Nanobody mutations at a helical site on quinol monooxygenase YgiN

This site on the Stigmatella quinol monooxygenase YgiN mixes greasy side chains with acids and amides, mostly on helices, with strand residues alongside. A binder has to cover the nonpolar surface without burying polar groups that lack a partner. All structures and outcomes here come from computational prediction, and real binding may differ.

Target sequence: MTHKVCVVVRMKTKSGGEESLLQLMRMLKEQTLQEEGVIRYEPVQSQQDPTLFFLMEEWASETVLNTHLALPHMEKVFSELQALLAAPAEISLCRAVA

Starting nanobody: QVQLVESGGGLVQAGGSLRLSCAASGISLFGKLLAWYRQDPGKQRALVARITPIGSTDYDDSVKGRFTISRDNAKNTVHLQMNSLKPEDTAVYYCNAYNVANDVEYWGQGTQVTVSS

A model of the two together, with the target as the first chain:
């Protein structure tokens, strides 16, 4: 039995990093939507606080998610995020409610 | 080049605690499946605890509730908090990192844990 997984990522950029994070998220979304087993990959920016971003994800299974995170380009994404974020991203592994 | 270095082992009395640390150099632990294994003399290495890239954990039954695996991707480390230690926890402990995307596995050199009664 394969269970879908949901992930919500909270990212708070350093002041002035908003455009850079936005561009990184656009590139990452384009790449990620081509991967087998991704269902949803949606970065969003807070209207109240432009430095606050959320990434809403859905994957066919935890195995698919783990494979995504293990891809070589994801190390570079993580490194770029470390430079842009005010604190480490907050990752929540979730299940759908409904 | 690529190195996993364990620390925090040593001699402790039963009921005590140790915190094992594993630091990686030459490779990012991000996106890797991370684990601690133990080895008893004359036996194969056995899984103690595992943590996925997203943070899901799994433990050998003998250590559940006593040991906690954690990862810190920013510091490039994985840890094993070992509480309520028993003499049977005595072993060499190894750090392991595994990349599921390319099937590459890395091992540390091991750190001795000795629990006296």
């Amino acid at each position: 039995m394969t269970h879908k997984v949901c992930v919500v990522v909270r990212m708070k950029t350093k002041s002035g990093g908003e455009e850079s994070l936005l561009q990184l998220m656009r590139m990452l979304k384009e790449q990620t939507l081509q991967e087998e087993g991704v269902i949803r990959y949606e970065p969003v920016q807070s209207q109240q606080d432009p430095t606050l971003f959320f990434l809403m994800e859905e994957w066919a299974s935890e195995t698919v998610l783990n494979t995504h995170l293990a891809l070589p380009h994801m190390e570079k994404v993580f490194s770029e995020l470390q430079a842009l974020l005010a604190a480490p991203a907050e990752i929540s592994l979730c299940r759908a409610v409904a | 080049q690529v190195q996993l270095v364990e620390s925090g082992g040593g001699l402790v009395q039963a009921g005590g605690s140790l915190r094992l640390s594993c630091a990686a150099s030459g490779i990012s632990l991000f996106g890797k499946l991370l684990a601690w294994y133990r080895q008893d003399p004359g036996k194969q290495r056995a899984l103690v605890a595992r943590i996925t890239p997203i943070g899901s954990t799994d433990y050998d039954d003998s250590v559940k509730g006593r040991f906690t695996i954690s990862r810190d991707n920013a510091k490039n480390t994985v840890h094993l908090q070992m509480n309520s230690l028993k003499p049977e926890d005595t072993a060499v402990y190894y750090c392991n990192a595994y990349n599921v995307a390319n099937d590459v596995e890395y091992w540390g050199q091991g750190t001795q844990v000795t629990v006296s009664s």

Numbering is sequential along each chain, with no antibody scheme. Mutations are always in the binder, and each mutant is compared with the current lead, initially the starting nanobody.

G to P at position 31, in CDR1, with S to K at position 56, in CDR2, is predicted to impair binding severely. The proline presses on target L69 and A70, which glycine only grazes, and the lysine turns a hydrogen bond with target E62 into a salt bridge. However, binder S28, F30 and N73 lose target E75, M74 and F78, respectively, suggesting a displaced CDR1.

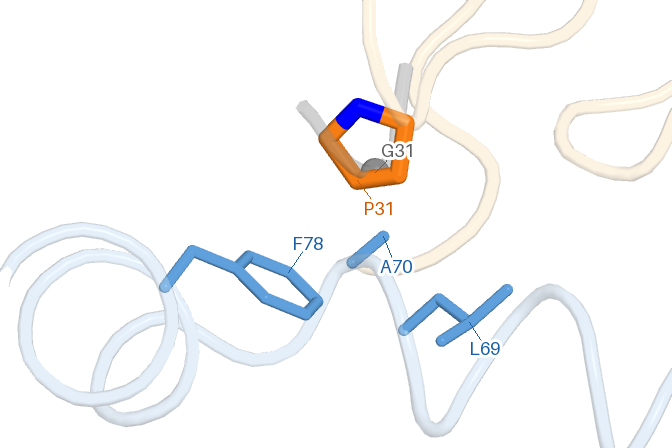
G to P at position 31 near target L69, A70 and F78, with the old side chain gray, the new one orange and target residues blue. Only one of the repeated predictions is pictured each time, with dashes for its possible hydrogen bonds; the text goes by what most predictions agree on, which may be fewer bonds.

F to I at position 30, in CDR1, ranks far worse. The phenylalanine lies against target M74 and F78, a good nonpolar match, whereas the isoleucine mutant cannot be placed reliably.

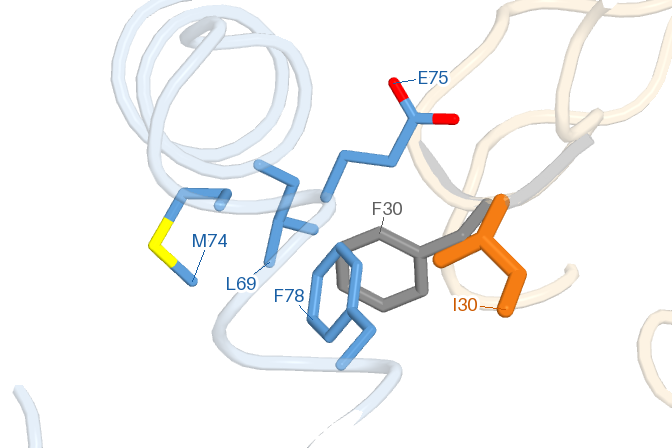
F to I at position 30, near target M74 and F78.

S to R at position 56, alone, is predicted to boost binding. Serine hydrogen bonds to target E62, while arginine rests against it and forms a salt bridge, probably a better answer to its negative charge. This mutant becomes the current lead.

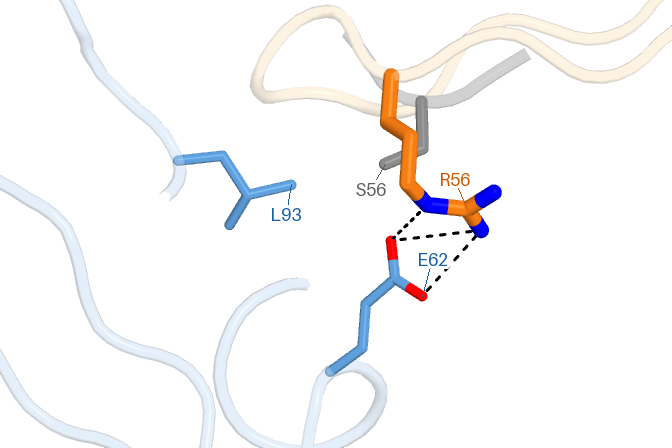
S to R at position 56, with target E62 and L93.

F to I at position 30 with V to L at position 100, in CDR3, ranks worse. Isoleucine keeps target F78 but loses M74, and leucine meets target N66 as valine does. Binder I54 also shifts from target V7 and I91 toward E62, N66 and L69.

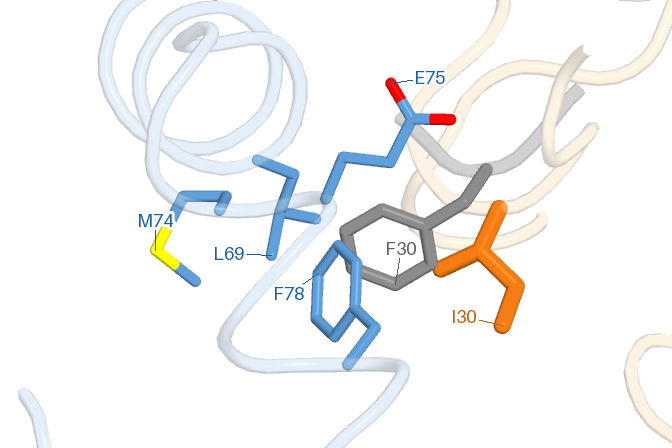
F to I at position 30, beside target L69, M74 and F78.

For S to Y at position 28, in CDR1, with G to P at position 31, the predicted effect is strongly negative. The serine sits against target E75 and the glycine skims N66, L69 and A70. The mutant has no dependable modelled arrangement, so the cause is unresolved.

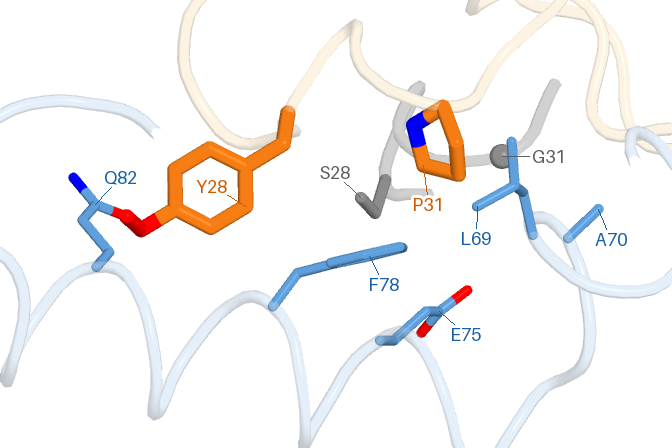
S to Y at position 28 and G to P at position 31, near target L69, A70, E75 and F78.

P to Y at position 53, in CDR2, with N to V at position 99, in CDR3, is predicted to be highly deleterious. The proline nestles against target N66 and L69, and the asparagine brushes A70. Tyrosine may be too large, but the mutant's placement is too uncertain to tell.

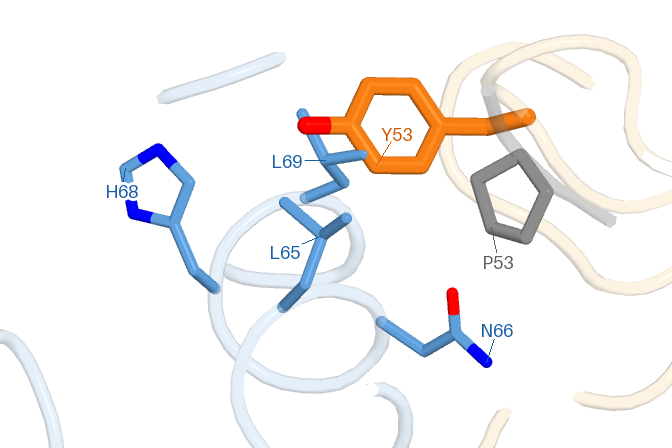
P to Y at position 53, overlaid on the earlier design's pose, with target L65, N66 and L69.

F to I at position 30 with T to H at position 52, in CDR2, ranks far worse. The threonine lies at the fringe of target E62 and N66. No credible complex emerges, as with this isoleucine alone, so little is learned about histidine.

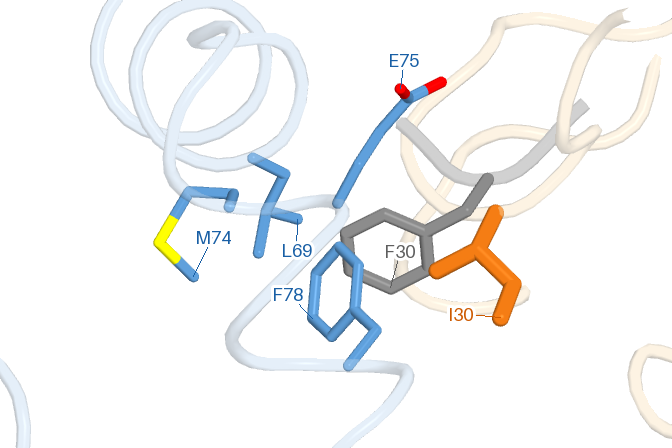
F to I at position 30, with target M74, E75 and F78.

F to P at position 30 is predicted to be neutral, and the current lead stays. Proline keeps target F78 and gives up M74, while binder I54 gains target L93 and binder A101 gains target L71. An aromatic ring thus appears dispensable, though the contacts do not explain why proline fares better than isoleucine.

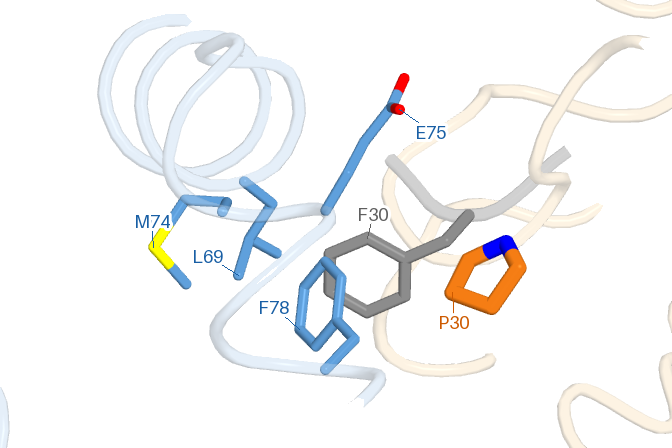
F to P at position 30, near target M74 and F78.

L to F at position 29, in CDR1, with R to S at position 56, is predicted to diminish binding sharply. Neither residue at 29 touches the target consistently, and serine reduces the salt bridge with target E62 to a hydrogen bond. That reversal probably contributes, although phenylalanine could also disturb its loop.

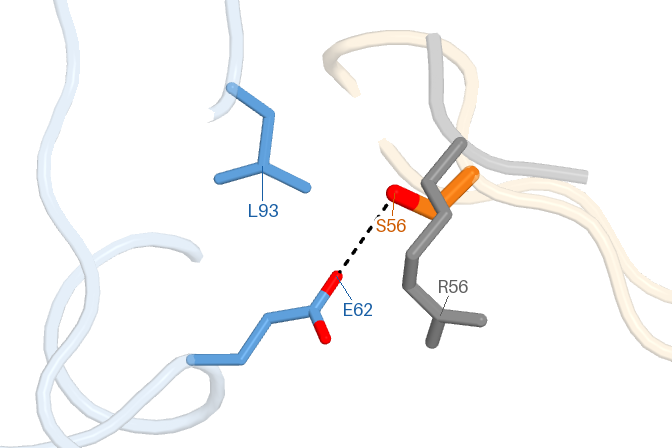
R to S at position 56, with target E62 and L93.

I to V at position 54, in CDR2, with V to A at position 100, is predicted to improve binding. Isoleucine leans on target V7, L65 and I91, whereas valine only skims L65, L69 and L93; alanine retains target N66. Binder S28 now hydrogen bonds to target E75, and binder L33 and A101 reach target N66 and L71, respectively. Smaller side chains may let the loops settle differently, though neither mutation is isolated. Both enter the current lead.

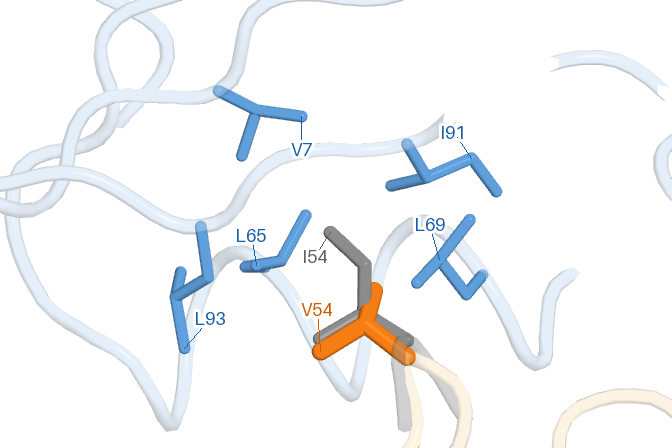
I to V at position 54, among target V7, L65, L69, I91 and L93.

G to N at position 31 with V to W at position 54 ranks far worse. Asparagine hydrogen bonds to the backbone of target L69, and tryptophan rests on L65 and L69. Yet binder S28, F30 and R56 lose their links to target E75, M74 and L93, respectively, as though the added bulk shifts both loops.

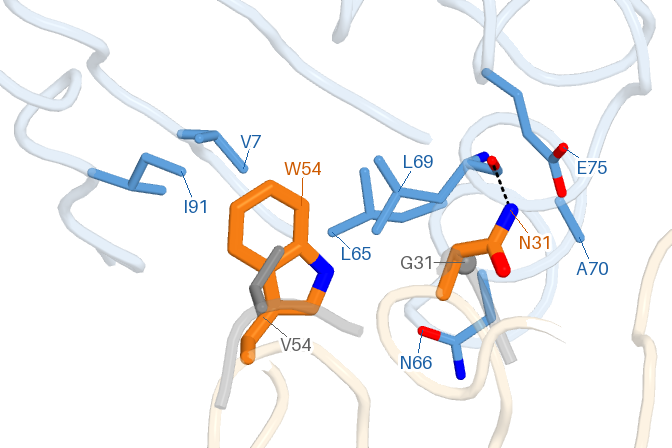
G to N at position 31 and V to W at position 54, with target L65, L69 and A70.

The predicted effect of R to M at position 56 with A to N at position 100 is strongly negative. Methionine preserves the arginine's contact with target L93 but cannot form its salt bridge with E62, a plausible cost. Asparagine adds target T67 to N66, while binder L33 loses N66.

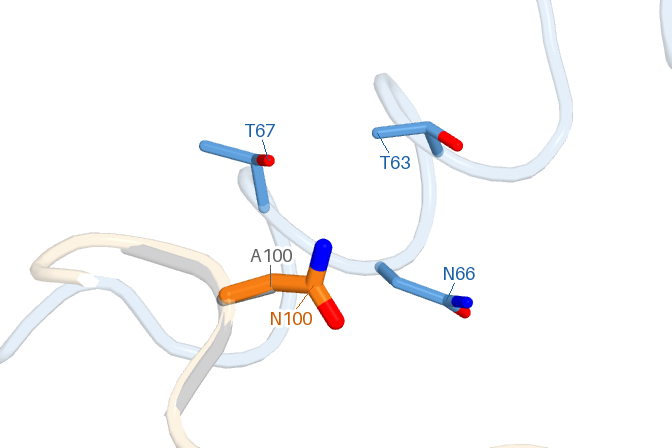
A to N at position 100, near target T63, N66 and T67.

S to K at position 28 with L to I at position 33, both in CDR1, is predicted to be beneficial. Lysine lies along target E75 in place of serine's hydrogen bond, and isoleucine keeps target N66. The new salt bridge to E75 comes from the unchanged binder K32, and binder V54 settles onto target L65 and I91. The gain may therefore be indirect, and the pair joins the current lead.

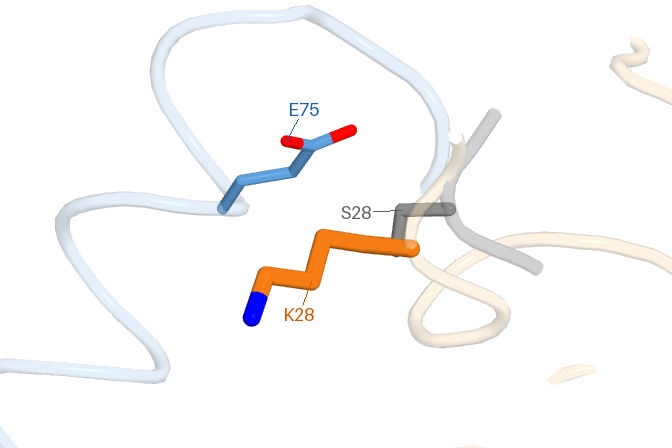
S to K at position 28, beside target E75.

G to W at position 31 is predicted to impair binding greatly. Tryptophan covers target L69 and F78, but binder F30 loses M74 and F78, and the salt bridge to target E75 passes from binder K32 to K28. The large ring seems to displace its neighbor from a spot that glycine leaves open.

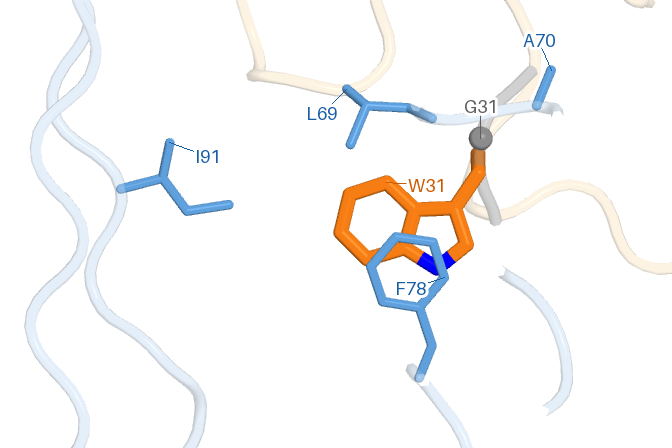
G to W at position 31, with target L69, A70 and F78.

K to E at position 28 ranks about the same, leaving the current lead in place. Both side chains lie against target E75 despite their opposite charges, so charge at this position appears to matter little.

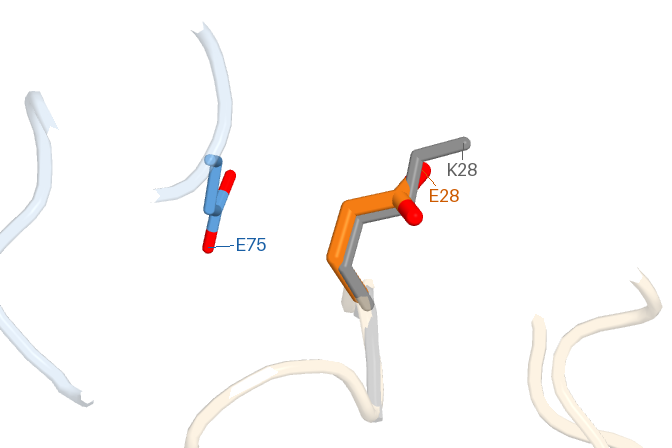
K to E at position 28, beside target E75.

F to D at position 30 with G to N at position 31 is predicted to be very deleterious. Aspartate loses target M74 and scarcely reaches F78, a nonpolar patch ill suited to a carboxylate. Asparagine again hydrogen bonds to the backbone of target L69, but binder K28, P53 and N73 lose target E75, N66 and F78, respectively.

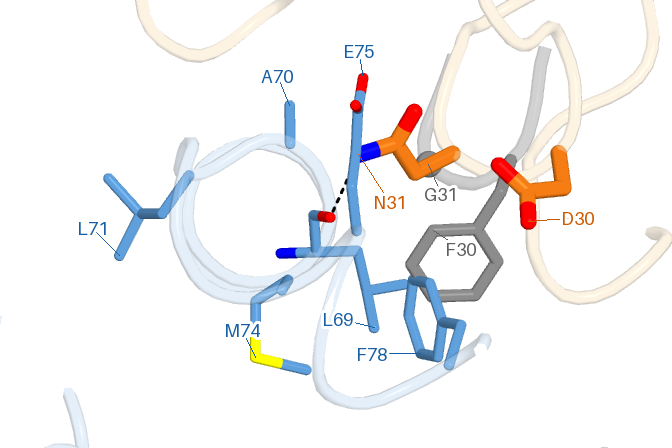
F to D at position 30 and G to N at position 31, near target L69, M74 and F78.

F to V at position 30 with V to D at position 54 ranks far worse, and the complex cannot be modelled with confidence. The original residues cover target M74 and F78, and L65, I91 and L93, respectively. Burying an acid in the latter cluster would likely be costly, though either mutation could be responsible.

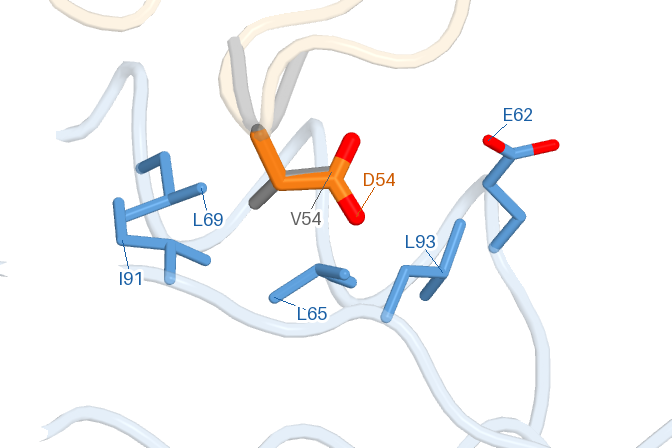
V to D at position 54, overlaid on the earlier design's pose, with target L65, I91 and L93.

R to N at position 56 is predicted to diminish binding. Asparagine hydrogen bonds to target E62 but gives up the salt bridge and the contact with L93, suggesting that arginine's charge and length are both useful.

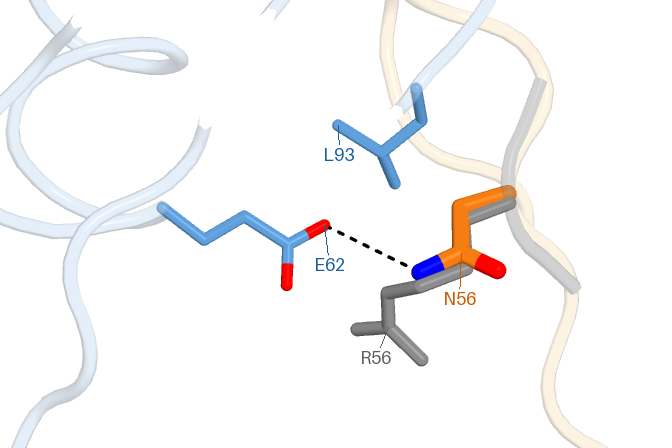
R to N at position 56, with target E62 and L93.

F to N at position 30 with G to F at position 31 ranks far worse. Asparagine makes no lasting target contact, while the new phenylalanine meets target E75 and F78. Binder K32 loses its salt bridge and binder P53 loses target N66, so the ring apparently cannot do the same job one position along.

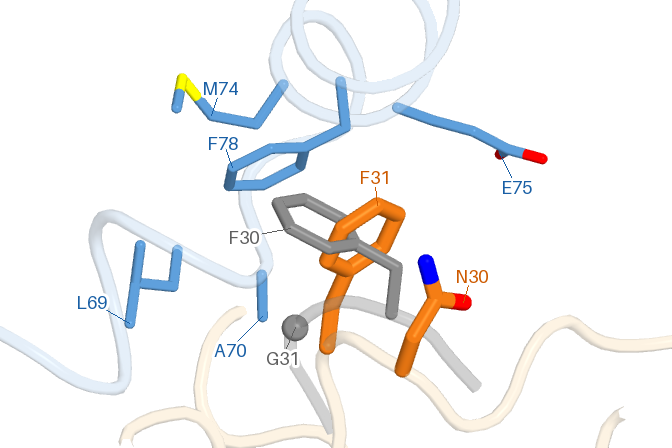
F to N at position 30 and G to F at position 31, near target M74, E75 and F78.

The best design overall carries K28, I33, V54, R56 and A100. It ranks far better than the start, and its interface is predicted with confidence.

Final nanobody: QVQLVESGGGLVQAGGSLRLSCAASGIKLFGKILAWYRQDPGKQRALVARITPVGRTDYDDSVKGRFTISRDNAKNTVHLQMNSLKPEDTAVYYCNAYNAANDVEYWGQGTQVTVSS

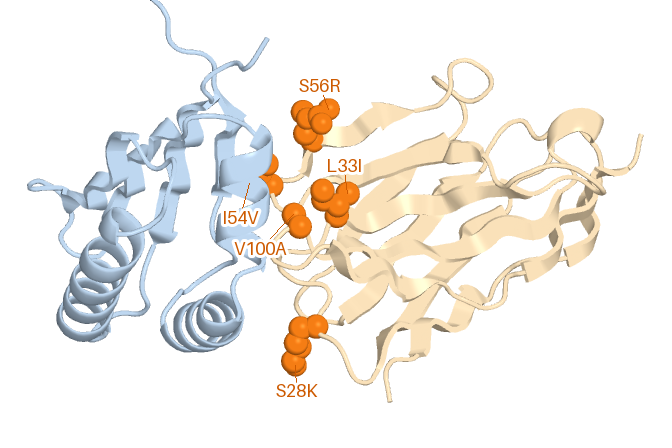
The final complex, with the target pale blue, the binder pale orange and side chains that differ from the start as orange spheres.

The predictions favor a binder that covers the nonpolar patches and pairs the flanking acids, with R56 on target E62 and K32 on target E75. Arginine at 56 is the clearest single gain, and uncharged residues there fare worse. Position 30 suits phenylalanine against target M74 and F78; proline is tolerated, but mutants with isoleucine, valine or polar residues there rank lower. Position 31 is best left as glycine, since every mutant replacing it ranks far worse, although only tryptophan is tested alone.

On evidence from paired mutations, the predictions also favor compact nonpolar residues elsewhere: V54 against target L65, I91 and L93, and P53, I33 and A100 around target N66. Position 28 accepts either charge. The main things to avoid appear to be acids facing the greasy patches and added bulk at 31, 53 or 54, where any new contact may come at the expense of existing ones.